Engineer: The target is an ASCH domain protein from Actinomycetes.

Target sequence: MQTIGFHPDYLEPVRAGTKVTTVRYREDMVVGPAELVFDTQPTIALTGEVTGVRRTRLDELTDADARADGFADRDALIERLRTVHYPDLPDDADVTVVYFRADGPA

Starting minibinder: GPSPLSPEDLRTLRFVQENLYYGEANGGSSPEDIAEARRLYRELLRKYEDNPAAIREIYRAMSPV

The two are predicted to dock like this:
């Protein structure tokens, strides 16, 4: 079963249902069961499922994509991606929007 | 499995995690430590750029959005 790792900041949005996607770069995901693992102290794991996978370009992400990811707008999402997770991510980078459902504690 | 990163580079990655990934959450790393963590993160990514397994491990340690 695949694992989706998350920064601790995203636990609350995922639990609240305001974050239903994650954007990945150079990482493969498939539709099916997944464990959602948050890097809290201690680690928290939820059972879940990848419900869809959409390959796109960073410069084609929209405000709606950002809101599904739990961000106010596209600029907020891209800034977070570039400053914490993927430095120097090109505007034309191939990224994957992973759609998921969180079911509950593992 | 064993990491494709050297033990020294794993320690560097841990410093990057502490000061860039987690650094804002706890009232924070110094600006100097954040800048150094950014420099080292880019350096790790460049060093391992042709090693997909290493790049995946580095990015997973910095768990994306």

Analyst: Every structure and binding effect discussed here is predicted by computation, not measured.

Engineer: Round 1 edits the binder with p.Tyr22Lys, p.Leu45Gln, p.Pro64Gln and p.Val65Tyr. What happens?

Analyst: The variant ranks far worse, with no reliable placement on the target. Originally, the binder's terminal Val65 nestles among target Tyr10, Phe71, Leu77, Arg80 and Leu81, where tyrosine may be too large. The other replaced residues also touch the target, so the cause is uncertain.

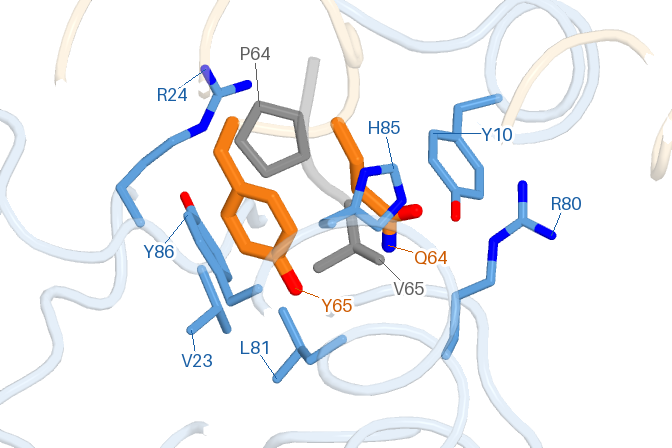
Edits p.Val65Tyr and p.Pro64Gln are overlaid on the earlier pose near target Tyr10 and Arg24, with old side chains gray, new ones orange and target residues blue. The close-ups each come from a single predicted structure, whose polar contacts are dashed; the discussion ignores those that don't recur across predictions.

Engineer: Round 2 returns to the start. What about p.Gln17Arg and p.Pro64Gly?

Analyst: The pair ranks better and becomes the incumbent. In the binder's first helix, Gln17 has no lasting partner, whereas positively charged Arg17 forms a salt bridge with target Asp39. In the tail, glycine trades proline's packing against target Arg24, His85 and Tyr86 for glancing contacts, and binder Ser63 loses its hydrogen bond to Asp39. Either charge pairing or tail flexibility could explain the gain.

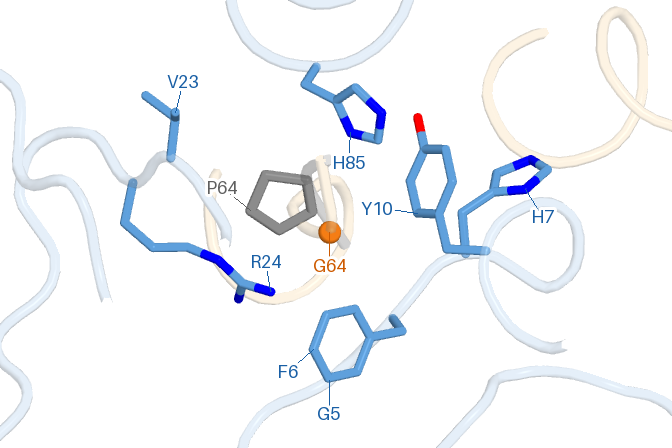
Edit p.Pro64Gly appears with target His7, Arg24 and His85.

Engineer: How does round 3 fare, with p.Glu24Asp and p.Arg60Phe?

Analyst: It ranks worse. Neither acid at binder position 24 holds a target contact, and the phenylalanine in the third helix only grazes target Glu27. The contacts do not explain the decline.

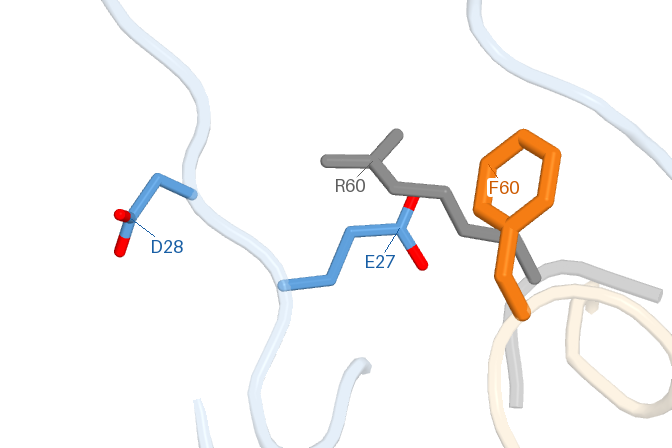
Edit p.Arg60Phe appears with target Glu27 and Asp28.

Engineer: And p.Leu20Ile with p.Arg60Lys in round 4?

Analyst: They are predicted to be tolerated, ranking about level, so the incumbent stays. Binder Ile20 rests against target Val84, which leucine only brushes, and Lys60 gains a salt bridge to target Glu27. Extra contacts need not improve a design.

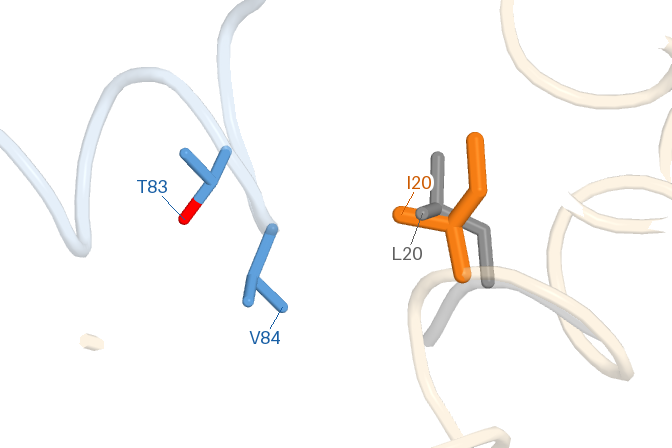
Edit p.Leu20Ile is shown beside target Thr83 and Val84.

Engineer: Round 5 tries p.Tyr21Gln, p.Tyr22Arg, p.Arg56Ile and p.Arg60Lys.

Analyst: That set is predicted to be severely damaging, and no dependable pose emerges. The incumbent's Tyr21 lies against target His7, its Tyr22 against target Pro8, and both hydrogen-bond to target Asp39. Losing those rings is the likeliest cause, since the replaced arginines contribute little contact.

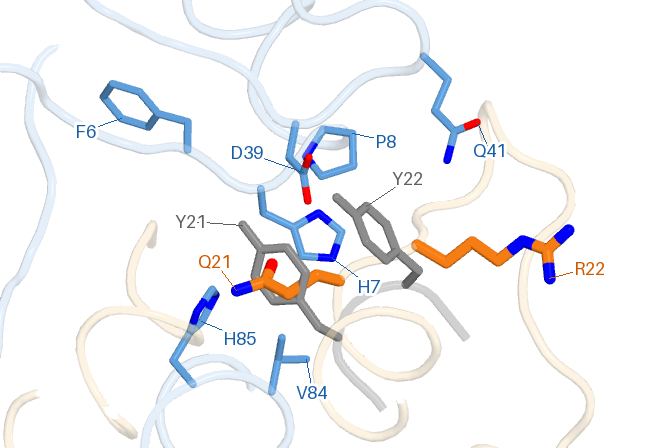
Edits p.Tyr21Gln and p.Tyr22Arg appear with target His7, Pro8 and Asp39.

Engineer: What do p.Leu20Lys and p.Val65Ile do in round 6?

Analyst: They rank far worse, leaving the binder's position uncertain. Its Val65 fits against target Phe71, Leu81 and His85, and isoleucine's extra carbon may crowd that pocket. Alternatively, lysine's charge may sit poorly beside the target's nonpolar Val84.

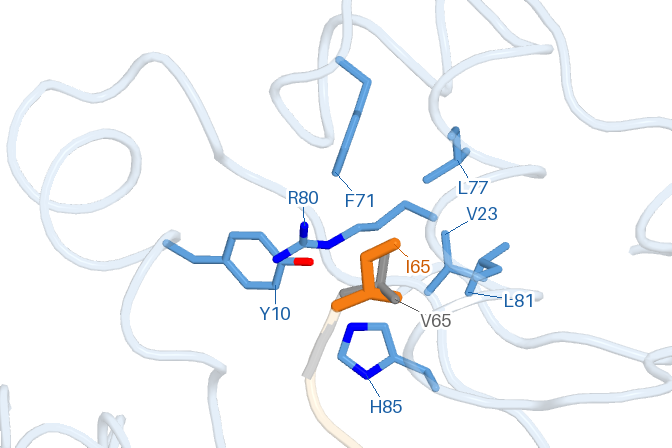
Edit p.Val65Ile is drawn among target Phe71, Leu81 and His85.

Engineer: Round 7 combines p.Leu20Met, p.Ile55Arg, p.Tyr59Trp and p.Val65Ile.

Analyst: This ranks far worse too, without a trustworthy pose. Isoleucine at the binder's tip is again a suspect, though not isolated. Tryptophan might also disturb the fit of binder Tyr59 against target Tyr25, Arg26 and Tyr86.

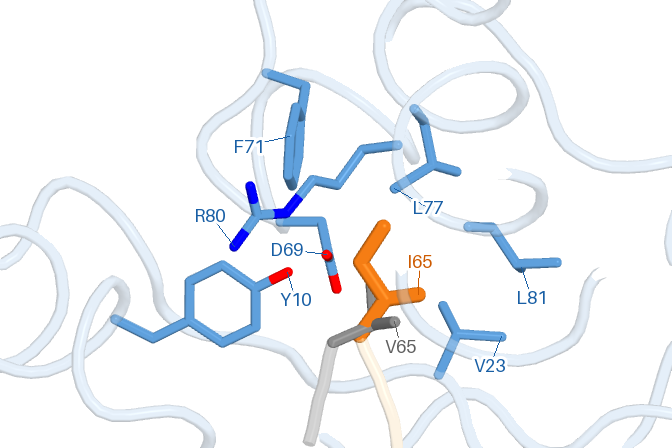
Edit p.Val65Ile appears with target Tyr10, Asp69 and Leu77.

Engineer: What about round 8, p.Tyr41Asn and p.Tyr59Phe?

Analyst: The pair is predicted to be highly damaging, and its contacts cannot be assigned. From the second helix, binder Tyr41 hydrogen-bonds to the target's His85 backbone and leans on Pro87; asparagine is probably too short to do both. Phenylalanine keeps the ring at 59 but drops the hydroxyl, which might also matter.

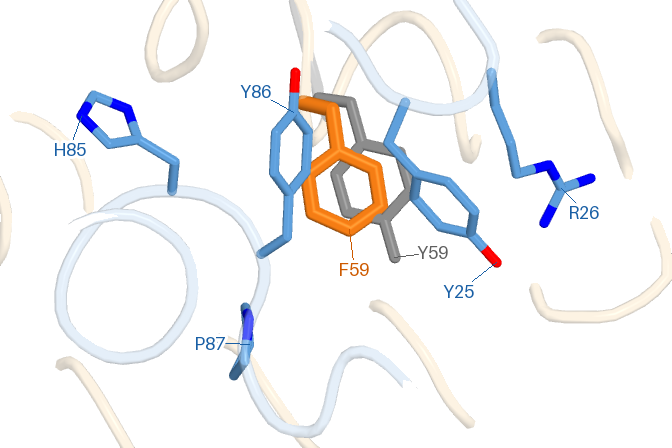
Edit p.Tyr59Phe is overlaid on the earlier pose near target Tyr25, Arg26 and Tyr86.

Engineer: Round 9 brings p.Leu20Phe, p.Arg56Ala, p.Tyr59His and p.Arg60Ile.

Analyst: The design ranks far worse and has no convincing placement. Of these binder positions, only Tyr59 makes substantial target contact in the incumbent. Smaller, more polar histidine may cover the target's Tyr25 and Tyr86 less well.

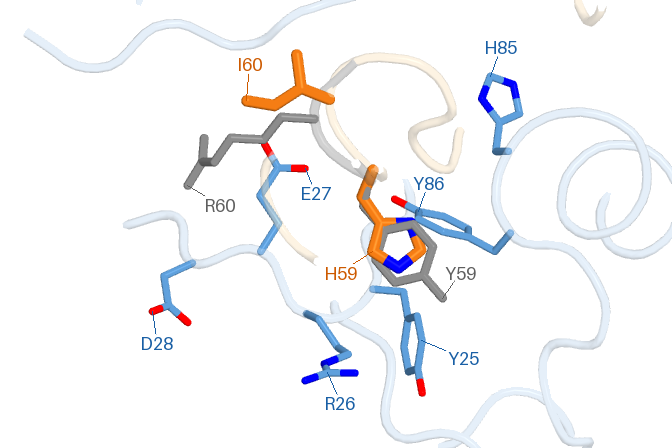
Edits p.Tyr59His and p.Arg60Ile are laid onto the earlier pose beside target Tyr25, Glu27 and Tyr86.

Engineer: How about p.Met62Gln, p.Ser63Tyr, p.Gly64Val and p.Val65Leu in round 10?

Analyst: Together they are predicted to be very damaging, with the pose unresolved. In the incumbent, the Met62 backbone hydrogen-bonds to target His85, Ser63 to target Glu27, and the Val65 backbone to target Lys19 and Thr22. A bulkier tail plausibly cannot settle closely enough to keep these bonds.

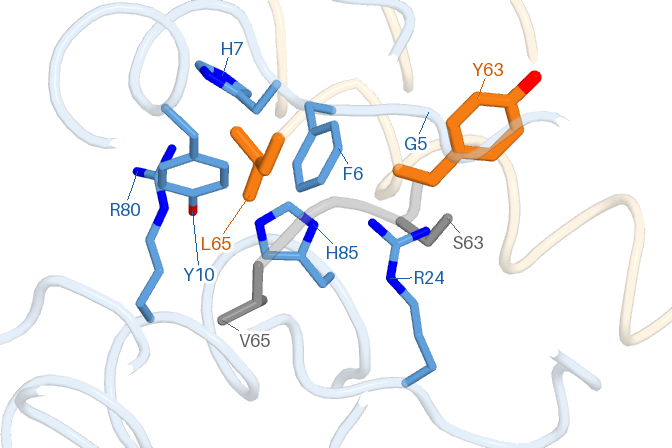
Edits p.Val65Leu and p.Ser63Tyr are overlaid on the earlier pose near target His7, Tyr10 and His85.

Engineer: Round 11 pairs p.Arg17Ala with p.Gly64Gln.

Analyst: It ranks far worse, yielding no reliable complex. Alanine cannot keep the salt bridge to target Asp39, while glutamine adds a side chain where glycine skims target Arg24 and His85. Either could be responsible.

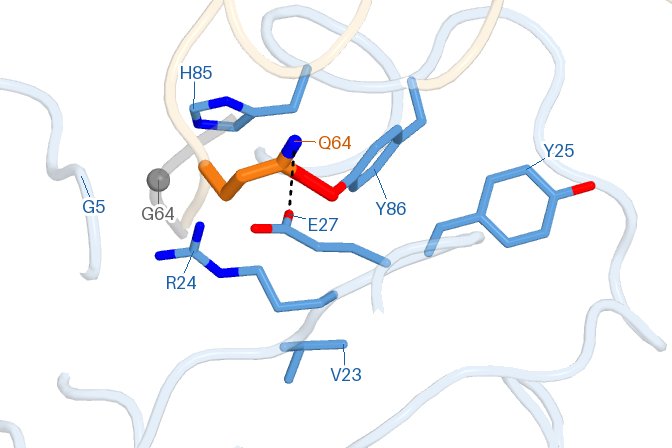
Edit p.Gly64Gln appears with target Arg24, His85 and Tyr86.

Engineer: What follows from p.Met62Leu, p.Ser63Ile, p.Gly64Leu and p.Val65Trp in round 12?

Analyst: The variant ranks far worse and cannot be placed with confidence. Isoleucine removes the serine hydroxyl near target Glu27, and tryptophan probably overfills valine's space by target Phe71 and Leu81. Hydrophobic bulk seems no substitute for fit.

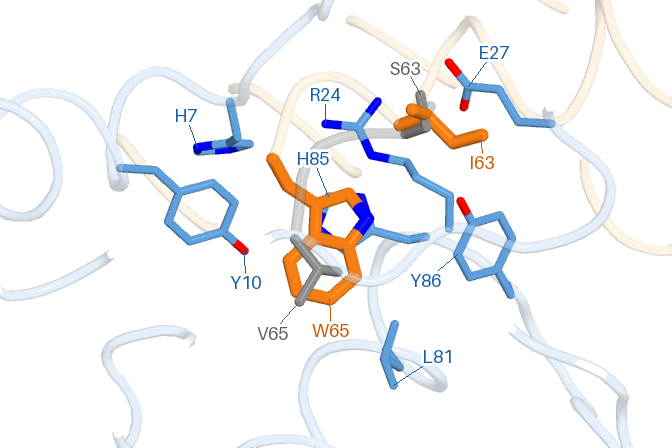
Edits p.Val65Trp and p.Ser63Ile are laid onto the earlier pose near target Tyr10, Glu27 and Leu81.

Engineer: And round 13, p.Tyr41Gln with p.Gly64Ile?

Analyst: This is predicted to be strongly damaging, with no settled pose. Glutamine lacks the ring that meets target His85 and Pro87, and branched isoleucine may restrict or crowd the binder's tail. Their effects cannot be separated.

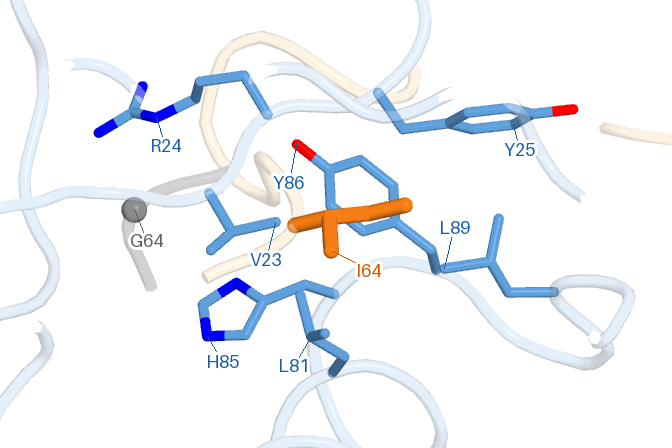
Edit p.Gly64Ile is overlaid on the earlier pose among target Arg24, His85 and Tyr86.

Engineer: Round 14 has p.Glu24Gln, p.Leu45Glu, p.Met62Gln and p.Ser63Thr.

Analyst: It ranks far worse, and its interface is uncertain. Binder Leu45 normally covers target Pro87. Glutamate would put a charge against that nonpolar ring and near the target's acidic Asp88, although the edits at 62 and 63 may contribute.

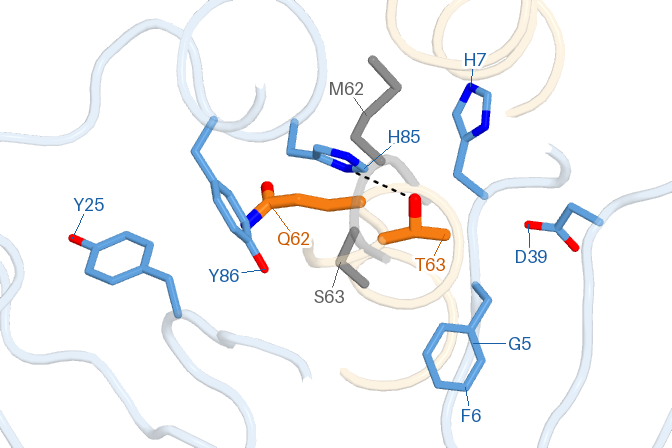
Edits p.Ser63Thr and p.Met62Gln appear with target Gly5, His85 and Tyr86.

Engineer: Round 15 has p.Glu24Leu, p.Ala25Ser, p.Asn26Asp and p.Val65Thr.

Analyst: These are predicted to be strongly advantageous, and all carry forward into the new incumbent. Threonine, about valine's size, sits among target Tyr10, Phe71, Leu77 and Leu81, while its hydroxyl hydrogen-bonds to target Asp69 and the Val23 backbone. The pocket thus appears partly polar. The backbone of binder Ser63 and Gly64 also gains bonds to the target's His85 and Tyr86 stretch.

In the first helix, binder Ser25 hydrogen-bonds to target Asp9 and Arg80, which alanine's methyl cannot do. Binder Leu24 grazes target Thr83 and Val84, Asp26 finds no stable partner, and Tyr21 loses its packing against target His85. No single edit can take the credit.

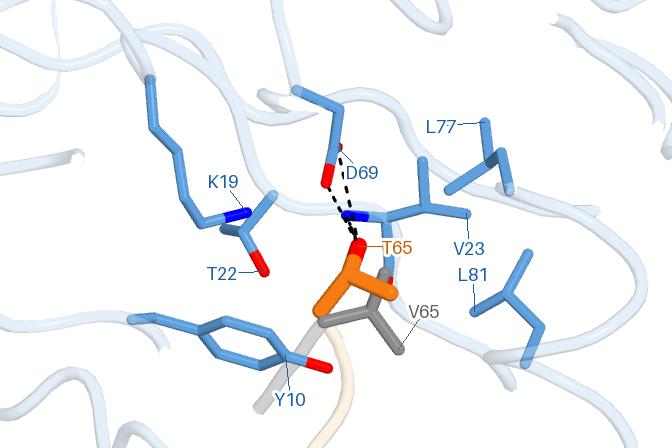
Edit p.Val65Thr is drawn among target Tyr10, Val23, Asp69 and Leu81.

Engineer: What about p.Leu24Ile, p.Arg38His, p.Arg56Lys and p.Ser63Arg in round 16?

Analyst: The ranking is essentially unchanged, so the incumbent stays. Binder Ile24 sits more firmly on target Thr83 and Val84, His38 gains a hydrogen bond to target Asp88, and Arg63 forms a salt bridge with target Asp39. Lys56, like arginine, only brushes target Arg26. Losses may offset these gains: binder Tyr41 lets go of target His85, and Arg42 of target Pro87.

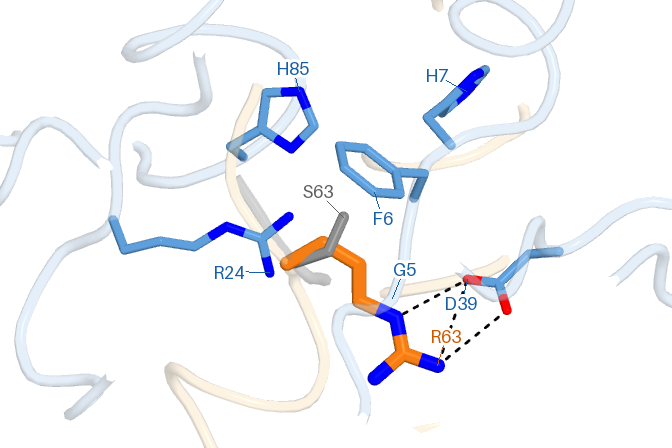
Edit p.Ser63Arg appears with target Gly5 and Asp39.

Engineer: Round 17 tries p.Tyr21Phe, p.Tyr41Met, p.Leu45Gln and p.Tyr59Phe.

Analyst: That combination ranks far worse, with no credible pose. It removes the hydroxyls through which binder Tyr21 can bond to target Asp39 and binder Tyr41 to the target's His85 backbone. It also puts a polar side chain against target Pro87 and strips the hydroxyl from binder Tyr59. Any of these could contribute.

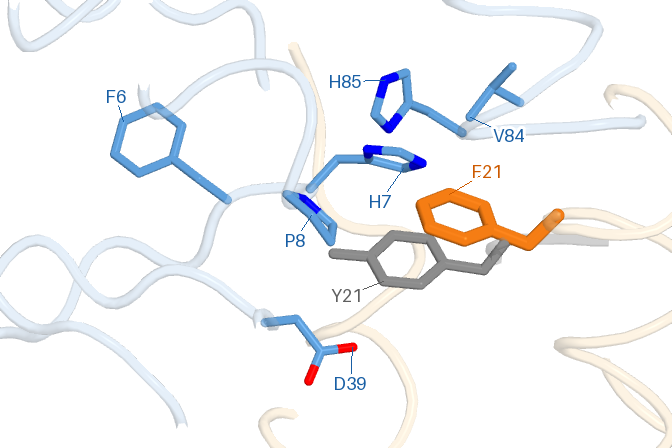
Edit p.Tyr21Phe is shown with target His7, Asp39 and His85.

Engineer: Which design is best overall?

Analyst: The round 15 design, which ranks far better than the start and has a confidently predicted interface. It carries p.Gln17Arg, p.Glu24Leu, p.Ala25Ser, p.Asn26Asp, p.Pro64Gly and p.Val65Thr.

Final sequence: GPSPLSPEDLRTLRFVRENLYYGLSDGGSSPEDIAEARRLYRELLRKYEDNPAAIREIYRAMSGT

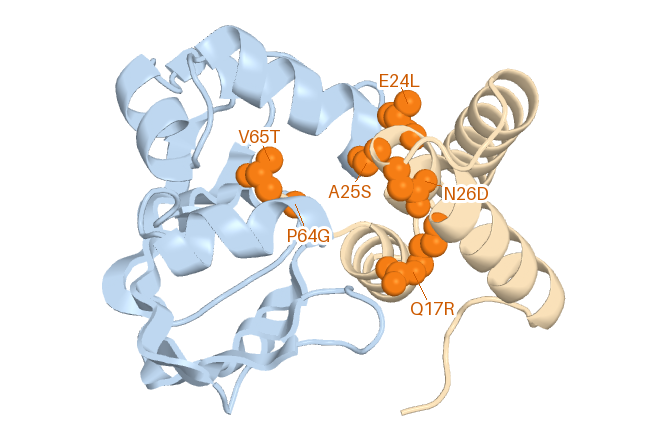
The whole final complex shows the target in pale blue and the binder in pale orange, with side chains that differ from the start as orange spheres.

Engineer: What does this target want from a binder?

Analyst: The predictions favor a slim tail tip: glycine at 64, then threonine at 65, whose methyl suits the target's hydrophobic pocket while its hydroxyl reaches target Asp69 and Val23. On the first helix, they favor tyrosines at 21 and 22 against target His7, Pro8 and Asp39, a positive charge at 17 for that same aspartate, and a small hydrogen-bonding residue at 25 for target Asp9 and Arg80. Binder Tyr41, Arg42, Leu45 and Tyr59 supply aromatic, charged and nonpolar partners for the target's stretch from His85 to Asp88.

They disfavor designs that enlarge position 65, put bulky side chains at 64, make 45 polar or replace the interface tyrosines. Added contacts at 20, 38 and 60 bring no clear predicted gain. Because every round combines edits, each single-position preference remains an inference.